# Antibody variants against an Agromyces FHA domain-containing protein

The target, an FHA domain-containing protein from Agromyces: MVFGSGLVGRNPVAQPGEHFDHLVQIADRTLSVSKTHLEFGEHDGILWVADRFSGNGTIVRRPDDGALRCEPGRRYLVPRGSRVELASQFFEVG

The starting binder, an antibody Fv: VH: EVQLVESGGGLVQPGGSLRLSCAASGFTFSDYYIHWVRQSPGKGLEWVARIYPKVGSTRYADSVKGRFTISADTSKNTAYLQMNSLRAEDTAIYYCSRQLLPGSSAFDYWGQGTLVTVSS VL: DIQMTQSPILLSASVGDRVTITCRASQDILYFLAWYQQRTNGSPRLLIYSATNLQSGVPSRFSGSRSGTDFTLTISSLQPEDIADYYCQQLFNVPYTFGAGTKVEIK

The two are predicted to dock like this:
Amino acid sequence: MVFGSGLVGRNPVAQPGEHFDHLVQIADRTLSVSKTHLEFGEHDGILWVADRFSGNGTIVRRPDDGALRCEPGRRYLVPRGSRVELASQFFEVG
Amino acid sequence: EVQLVESGGGLVQPGGSLRLSCAASGFTFSDYYIHWVRQSPGKGLEWVARIYPKVGSTRYADSVKGRFTISADTSKNTAYLQMNSLRAEDTAIYYCSRQLLPGSSAFDYWGQGTLVTVSS
Amino acid sequence: DIQMTQSPILLSASVGDRVTITCRASQDILYFLAWYQQRTNGSPRLLIYSATNLQSGVPSRFSGSRSGTDFTLTISSLQPEDIADYYCQQLFNVPYTFGAGTKVEIK
């Protein structure tokens, strides 16, 4: 199965030479989510995320343990049922 | 055209220091990870260090932590590797290379390398 | 740290042969693998990125494939200019480790 990659943020923009299938905009009235906050991709049904050096960081909450604050630029596998938090906003992996 | 040019290699005694330079042109320097990779007959290719010049974030191989420092001067489009407390095992050709941030699965451009020899 | 086990160390083949080089990752790295060519006295040259994608300017006789943590570089018809060392590299996370290399020569 061919999968997609993308950026998430308040106003995500790819850098020159980057190619993403999805640019996902999150409304955030508090301005706590960075313009380009994190990157994600899916391959073989496995999601990964990487923090794009965001101001407030990215947290991954896996179903079977506590929160993990992402090291910027490091990829983390995100199992189904996890929550990915971007400062005051989040999405859940289904 | 993208170019990376290493300089600063040479012969140095164990315990000595050298600073390598990687002059970059043909691309927006701050947008890319810049890496140092070394190559020796006994160990092949070994990643050494990375910097993201836009924010100054650095990462190092365990074999060089505490001895080597990667840095960048964005006004000169140049990355540096300060190598202290050099050991014989640091003898290698040192390359700098470029990696586009997370969408890239490769080091797409490499310099010609600069030789560092650590010997008495 | 992620280890990349590359084989064979030495590959002797005739012009026109199909040759295959493999790398195995010690853990799942998805598609974050690159293949490089290095000719004598040259710098590494990118051949394949993201495990299967041919870099611009690289001849179409080169291809890459992935099956789980096993990765393969294939040269469909070996040419004299393909005499070189070949390396895989994982780019999933630091440290960005390389395989030990494969020397390809003409017998």

All structures and binding effects described here are computed, and none has been measured. Binder residues are marked HC (heavy chain) or LC (light chain) and numbered sequentially along each chain; unmarked residues belong to the target.

The site combines loops and strands. In the starting model, HC Tyr33, Tyr52, Val55 and Ser57 gather around the loop residue Phe53, HC Arg59 forms a salt bridge with Glu71, and CDR-H3 reaches Gly17, Glu39 and Arg52. The light chain covers the strand residues His43 and Trp48, while its CDR-L3 runs alongside Arg74, Arg75 and Leu77.

Each variant is built on and compared with the template, the best design so far.

## HC aspartate 31 to asparagine and serine 57 to aspartate

This pair of replacements ranks better and becomes the template. In CDR-H1, HC Asn31 keeps the aspartate's packing against Gln15 and adds a hydrogen bond to it from its own backbone. In CDR-H2, HC Asp57 rests against Phe53, as the serine did. Elsewhere, LC Leu30 gains contact with His43 and HC Pro102 leaves Glu39. A neutral amide may sit more comfortably beside Gln15, but the two replacements cannot be credited separately.

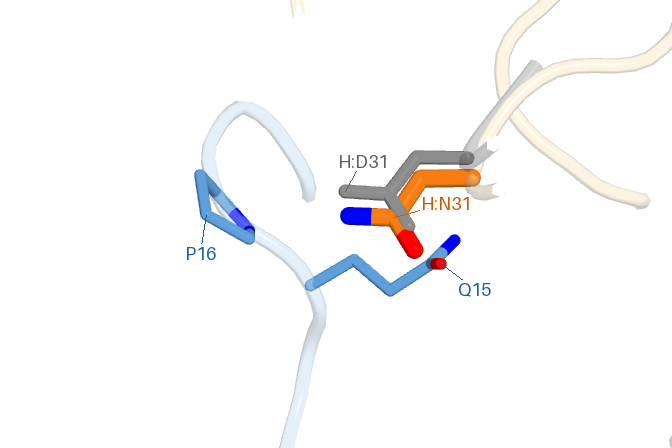
HC aspartate 31 to asparagine near Gln15 and Pro16, with the old side chain gray, the new one orange and target residues blue. These views use one predicted model apiece and draw its polar contacts as dashes; the text follows the consensus of the predictions, so the two can differ.

## HC tyrosine 52 to phenylalanine

Phenylalanine at this CDR-H2 position is expected to hurt, so the tyrosine stays. Either ring packs against Phe53, although LC Leu30 loses His43 in the variant. Since only a hydroxyl is removed, that polar group probably has a role beyond ring packing.

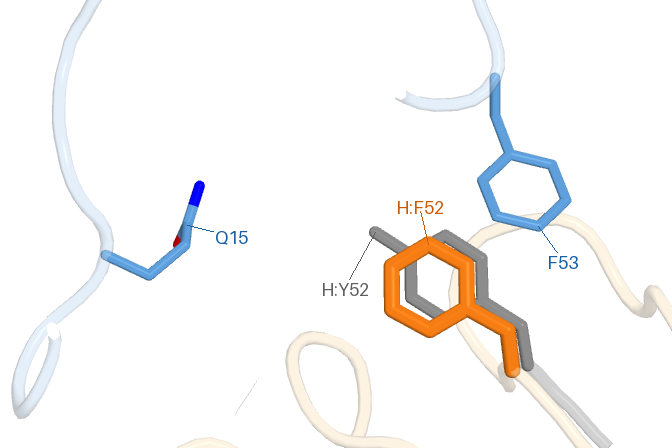
HC tyrosine 52 to phenylalanine, with Gln15 and Phe53.

## HC asparagine 31 to aspartate, HC aspartate 57 to serine and LC tyrosine 96 to phenylalanine

Restoring the two original HC residues while adding LC Phe96 ranks worse. HC Asp31 loses the hydrogen bond and only grazes Gln15 and Pro16, and the backbone of HC Gly103 lets go of Glu39. HC Ser57 still meets Phe53, and neither ring at LC 96 steadily touches the target. This fits the value of the earlier pair, though the LC replacement may contribute.

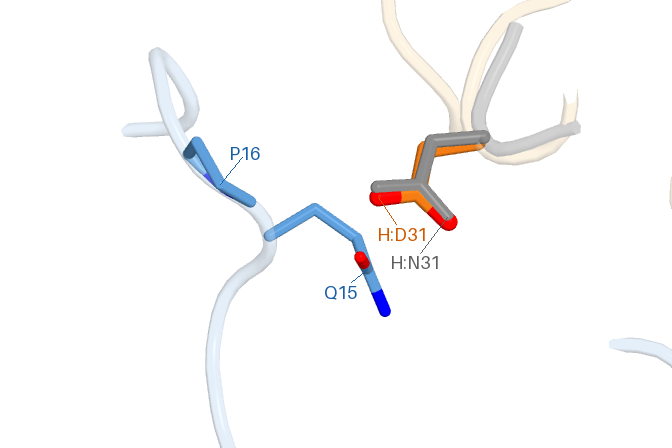
HC asparagine 31 to aspartate, with Gln15 and Pro16.

## HC tyrosine 33 to asparagine and aspartate 57 to tyrosine

The variant with HC Asn33 and Tyr57 ranks worse. The short asparagine scarcely reaches Phe53, where the tyrosine packed. HC Tyr57 keeps Phe53 and adds Pro72, but HC Arg59 loses its hydrogen bond to the Pro72 backbone and lies near the like-charged Arg74. Packing of HC Asn31 on Gln15 and HC Leu100 on Glu18 also disappears. A new ring here apparently cannot offset the disruption around it.

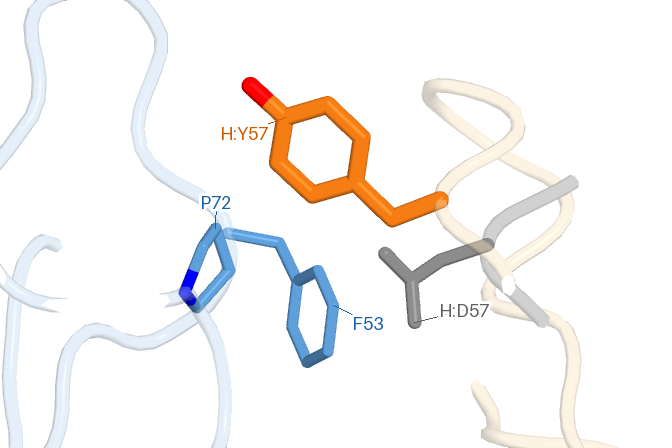
HC aspartate 57 to tyrosine, with Phe53 and Pro72.

## LC leucine 30 to arginine and asparagine 93 to isoleucine

Together, these replacements are expected to hurt badly, and the complex cannot be modelled with confidence. In the template, LC Leu30 packs against His43 and Trp48, while LC Asn93 lies on Arg74 and hydrogen bonds to the Arg75 backbone. Arginine brings charge to a largely aromatic patch, and an isoleucine side chain cannot hydrogen bond. Either could be responsible.

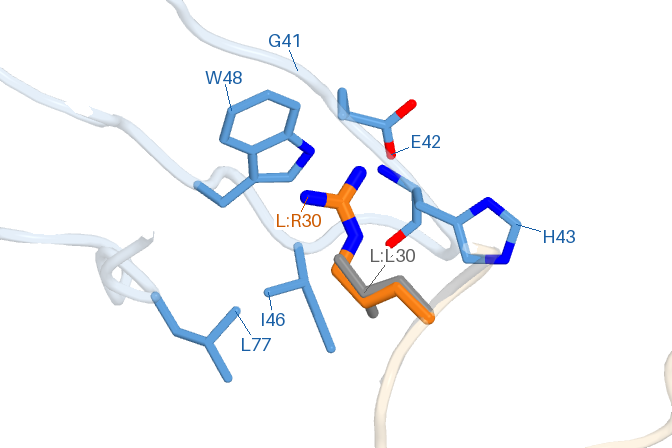
LC leucine 30 to arginine, overlaid on the template's pose near His43, Ile46, Trp48 and Leu77.

## HC aspartate 57 to phenylalanine

On its own, HC Phe57 ranks worse and gives no reliable binding arrangement. The aspartate packed against Phe53, so a second ring might seem a natural partner. However, both variants with an aromatic residue here have fallen behind, suggesting that this edge of the site prefers something small and polar.

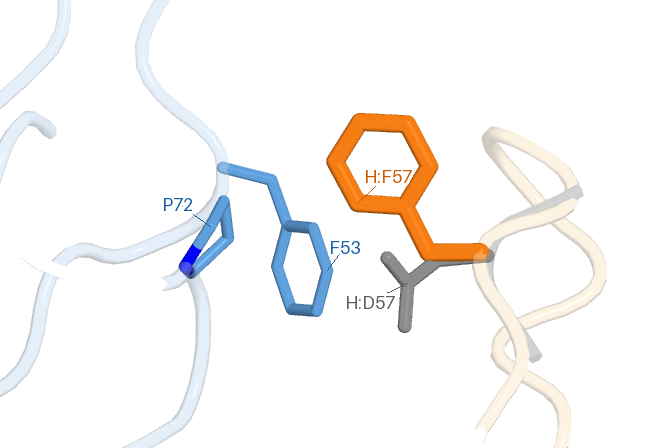
HC aspartate 57 to phenylalanine, with Phe53 and Pro72.

## LC phenylalanine 92 to histidine

Histidine at this CDR-L3 position ranks far worse, leaving the binder's placement uncertain. LC Phe92 packs against Arg75 and Leu77 and bonds to Arg75 through its backbone. Histidine could offer the same backbone, so the likelier problem is that its smaller, more polar ring covers these side chains poorly.

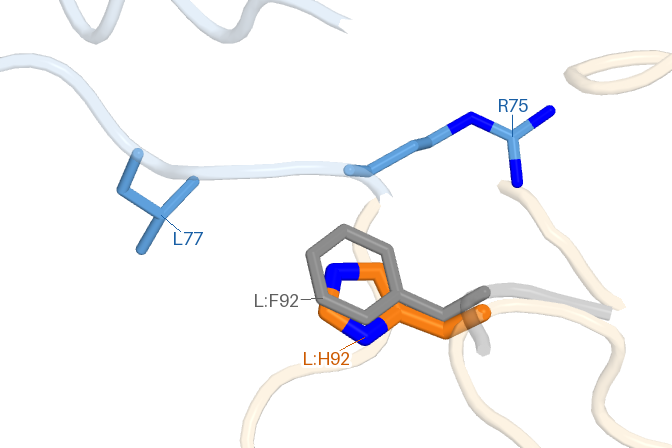
LC phenylalanine 92 to histidine, overlaid on the template's pose beside Arg75 and Leu77.

## HC arginine 50 to proline and LC tyrosine 31 to valine

A large loss in predicted binding follows these two replacements, and no dependable pose emerges. HC Arg50 only brushed Phe53 and Pro72, whereas LC Tyr31 packed against His43. Proline restricts the backbone and may distort the base of CDR-H2, while valine offers His43 less surface. Their effects cannot be separated here.

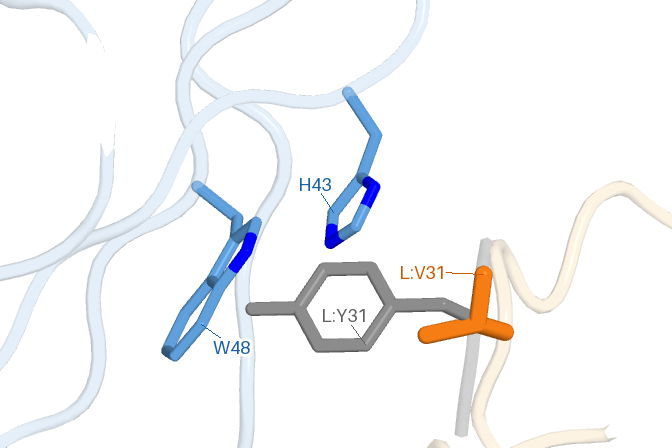
LC tyrosine 31 to valine, with His43 and Trp48.

## HC tyrosine 33 to isoleucine, HC leucine 101 to arginine and LC leucine 30 to serine

This combination ranks far worse, with no trustworthy model of the complex. It disturbs the packing of HC Tyr33 on Phe53, HC Leu101 on Arg52, and LC Leu30 on His43 and Trp48. Shrinking two side chains and placing a positive charge beside Arg52 are all plausible costs.

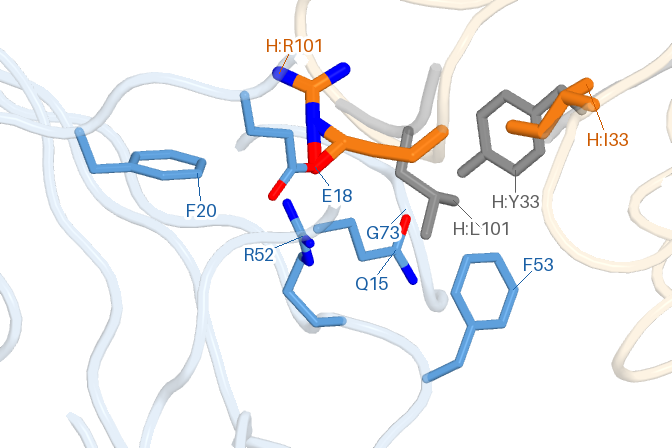
HC leucine 101 to arginine and tyrosine 33 to isoleucine, with target residues including Glu18, Phe20, Arg52 and Phe53.

## HC tyrosine 52 to asparagine and LC phenylalanine 32 to tyrosine

The two replacements are expected to hurt. LC Tyr32 preserves the phenylalanine's packing on Trp48 and Arg75 and adds a hydrogen bond to Trp48, but HC Asn52 loses steady contact with the target.

The binder shifts: HC Pro102 meets Glu18, LC Leu30 meets Ile46 and LC Phe92 meets Trp48, while HC Asn31 leaves Gln15 and HC Tyr33 and Val55 leave Phe53. The gains seem insufficient to pay for loosening the cluster around Phe53.

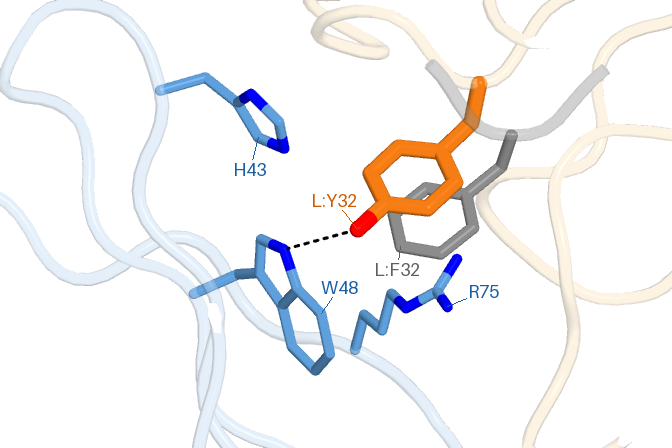
LC phenylalanine 32 to tyrosine, with His43, Trp48 and Arg75.

## LC phenylalanine 32 to glutamate

Glutamate in this CDR-L1 position ranks far worse, and its contacts cannot be reliably predicted. A salt bridge to Arg75 might look attractive, but LC Phe32 packs against both that arginine and Trp48. The broad hydrophobic ring probably serves this spot better than a carboxylate, which is costly to bury.

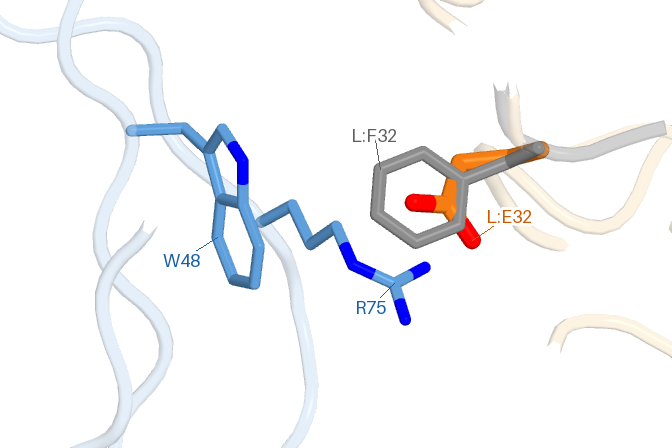
LC phenylalanine 32 to glutamate, overlaid on the template's pose beside Trp48 and Arg75.

## LC asparagine 93 to glycine

This single replacement is expected to hurt severely, and the model settles on no convincing pose. Glycine removes the side chain that packs on Arg74 and hydrogen bonds to the Arg75 backbone, and it may also loosen CDR-L3. The earlier failure with isoleucine, though confounded, fits a need for the amide.

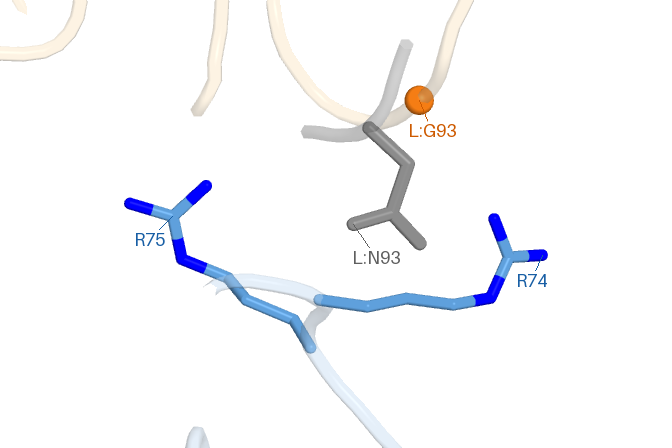
LC asparagine 93 to glycine, overlaid on the template's pose beside Arg74 and Arg75.

## LC tyrosine 96 to leucine

With leucine at LC 96, the variant ranks better and takes over as the template. Neither residue holds a steady contact with the target, so the contacts do not explain the gain. An indirect effect on CDR-L3 or on the pairing of the chains is possible.

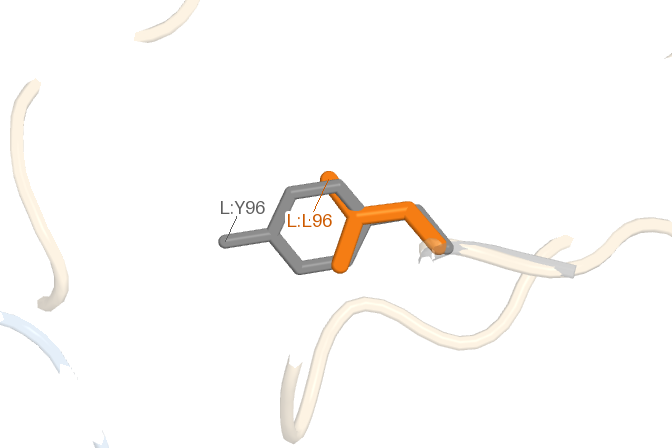
LC tyrosine 96 to leucine, with no target residue close enough to be drawn.

## HC serine 104 to asparagine

Asparagine at this CDR-H3 position is expected to help and is carried forward. The serine grazed Arg75, and the asparagine only grazes His19. The larger changes involve its neighbors: HC Leu101 gains Phe53, and HC Pro102 packs on Glu18 and Phe20 while giving up a backbone hydrogen bond to Arg75. The benefit may come from reseating the loop.

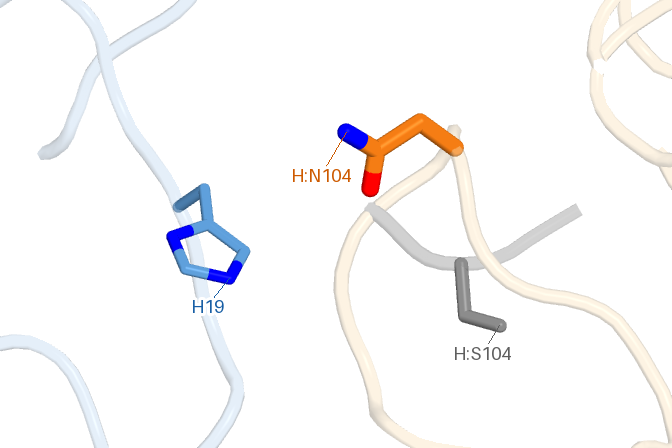
HC serine 104 to asparagine near His19, with the earlier binder overlaid on the new pose.

## HC proline 102 to serine, HC alanine 106 to proline and LC leucine 91 to histidine

These three replacements rank better, and all enter the template. HC Ser102 retains the packing on Glu18 and Phe20 and adds a backbone hydrogen bond to Glu18, plausibly because serine has the backbone NH that proline lacks. HC 106 has no steady target contact before or after, and LC His91 keeps the leucine's backbone bond to Arg75.

Elsewhere, the LC Val94 backbone gains a hydrogen bond to Arg74, while those from HC Lys54 to Gln15 and HC Arg59 to Pro72 are lost. No single replacement can be credited.

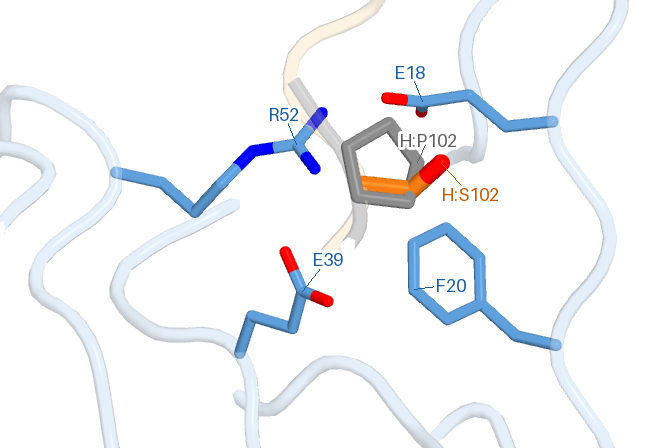
HC proline 102 to serine, with Glu18, Phe20, Glu39 and Arg52.

## LC tyrosine 31 to threonine

Threonine here ranks about the same, and the template keeps its tyrosine. LC Thr31 still packs against His43 and adds a hydrogen bond, perhaps compensating for the lost ring. Its tolerance hints that the similarly sized valine was not the main problem earlier, although valine cannot make that bond.

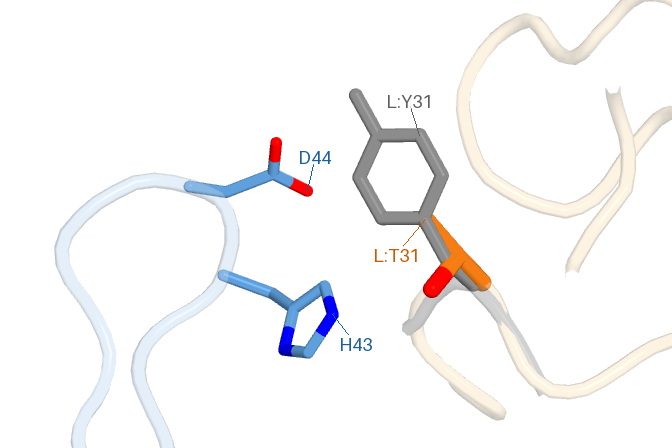
LC tyrosine 31 to threonine, with His43 and Asp44.

## HC arginine 50 to glycine

Removing this side chain ranks worse. The arginine's marginal contacts with Phe53 and Pro72 vanish, though HC Arg59 regains its hydrogen bond to the Pro72 backbone. These changes hardly explain the outcome. HC Arg50 may support the surrounding loops, which would also fit the result for the proline-containing variant.

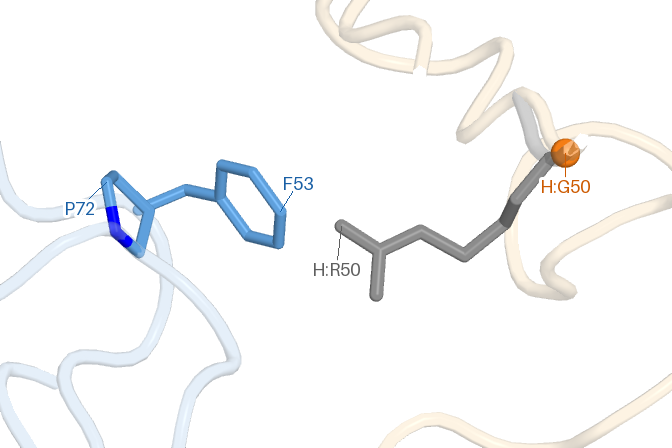
HC arginine 50 to glycine, with Phe53 and Pro72.

## HC aspartate 57 to tyrosine, HC leucine 100 to glutamate and LC asparagine 93 to glycine

This variant ranks far worse and cannot be placed confidently on the target. HC Leu100 packed against Gly17 and Glu18, where glutamate risks charge repulsion. Yet the variant also puts a ring beside Phe53 at HC 57 and removes the LC Asn93 contacts with Arg74 and Arg75. Since LC Gly93 alone was very damaging earlier, the glutamate's share is unknown.

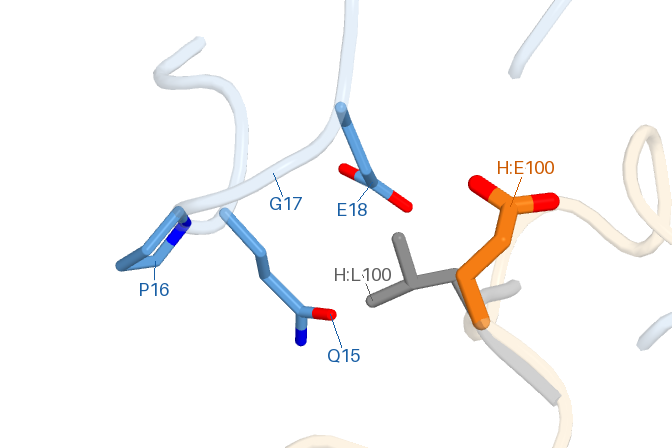
HC leucine 100 to glutamate, overlaid on the template's pose beside Gln15, Pro16, Gly17 and Glu18.

## The final design

The best design overall: VH: EVQLVESGGGLVQPGGSLRLSCAASGFTFSNYYIHWVRQSPGKGLEWVARIYPKVGDTRYADSVKGRFTISADTSKNTAYLQMNSLRAEDTAIYYCSRQLLSGNSPFDYWGQGTLVTVSS VL: DIQMTQSPILLSASVGDRVTITCRASQDILYFLAWYQQRTNGSPRLLIYSATNLQSGVPSRFSGSRSGTDFTLTISSLQPEDIADYYCQQHFNVPLTFGAGTKVEIK

It carries HC Asn31, Asp57, Ser102, Asn104 and Pro106 with LC His91 and Leu96. It ranks far better than the start, and its interface is confidently predicted.

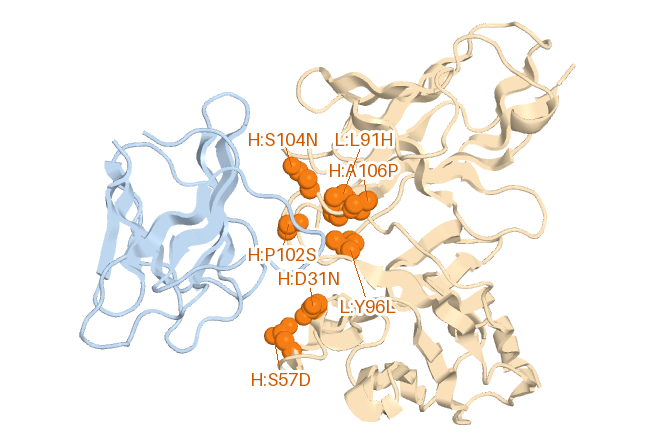
The final complex, with the target pale blue, the binder pale orange and side chains that differ from the start shown as orange spheres.

## What this target wants from a binder

Around Trp48 and Arg75, the predictions favor hydrophobic rings at LC 32 and 92, with asparagine at LC 93 to bond to the Arg75 backbone. The CDR-L3 backbone supplies further hydrogen bonds to Arg74 and Arg75. LC Leu30 also covers Trp48, though it was never replaced alone, and His43 accepts either tyrosine or threonine at LC 31.

Around Phe53, they favor tyrosines at HC 33 and 52 and a small polar residue at HC 57. In the final model, the HC Tyr52 hydroxyl can also account for a hydrogen bond to Gln15, where HC Asn31 packs. CDR-H3 offers leucines at HC 100 and 101 for packing, and backbone hydrogen bonds from HC Ser102 to Glu18 and HC Gly103 to Glu39. Salt bridges join HC Arg59 to Glu71 and LC Arg66 to Asp44, though neither was tested by replacement.

The predictions argue against glutamate at LC 32, histidine at LC 92, glycine at LC 93 or HC 50, and aromatic bulk at HC 57. They favor preserving the central packing while adjusting nearby positions such as LC 96 and HC 104, which can improve predicted binding with little or no direct contact.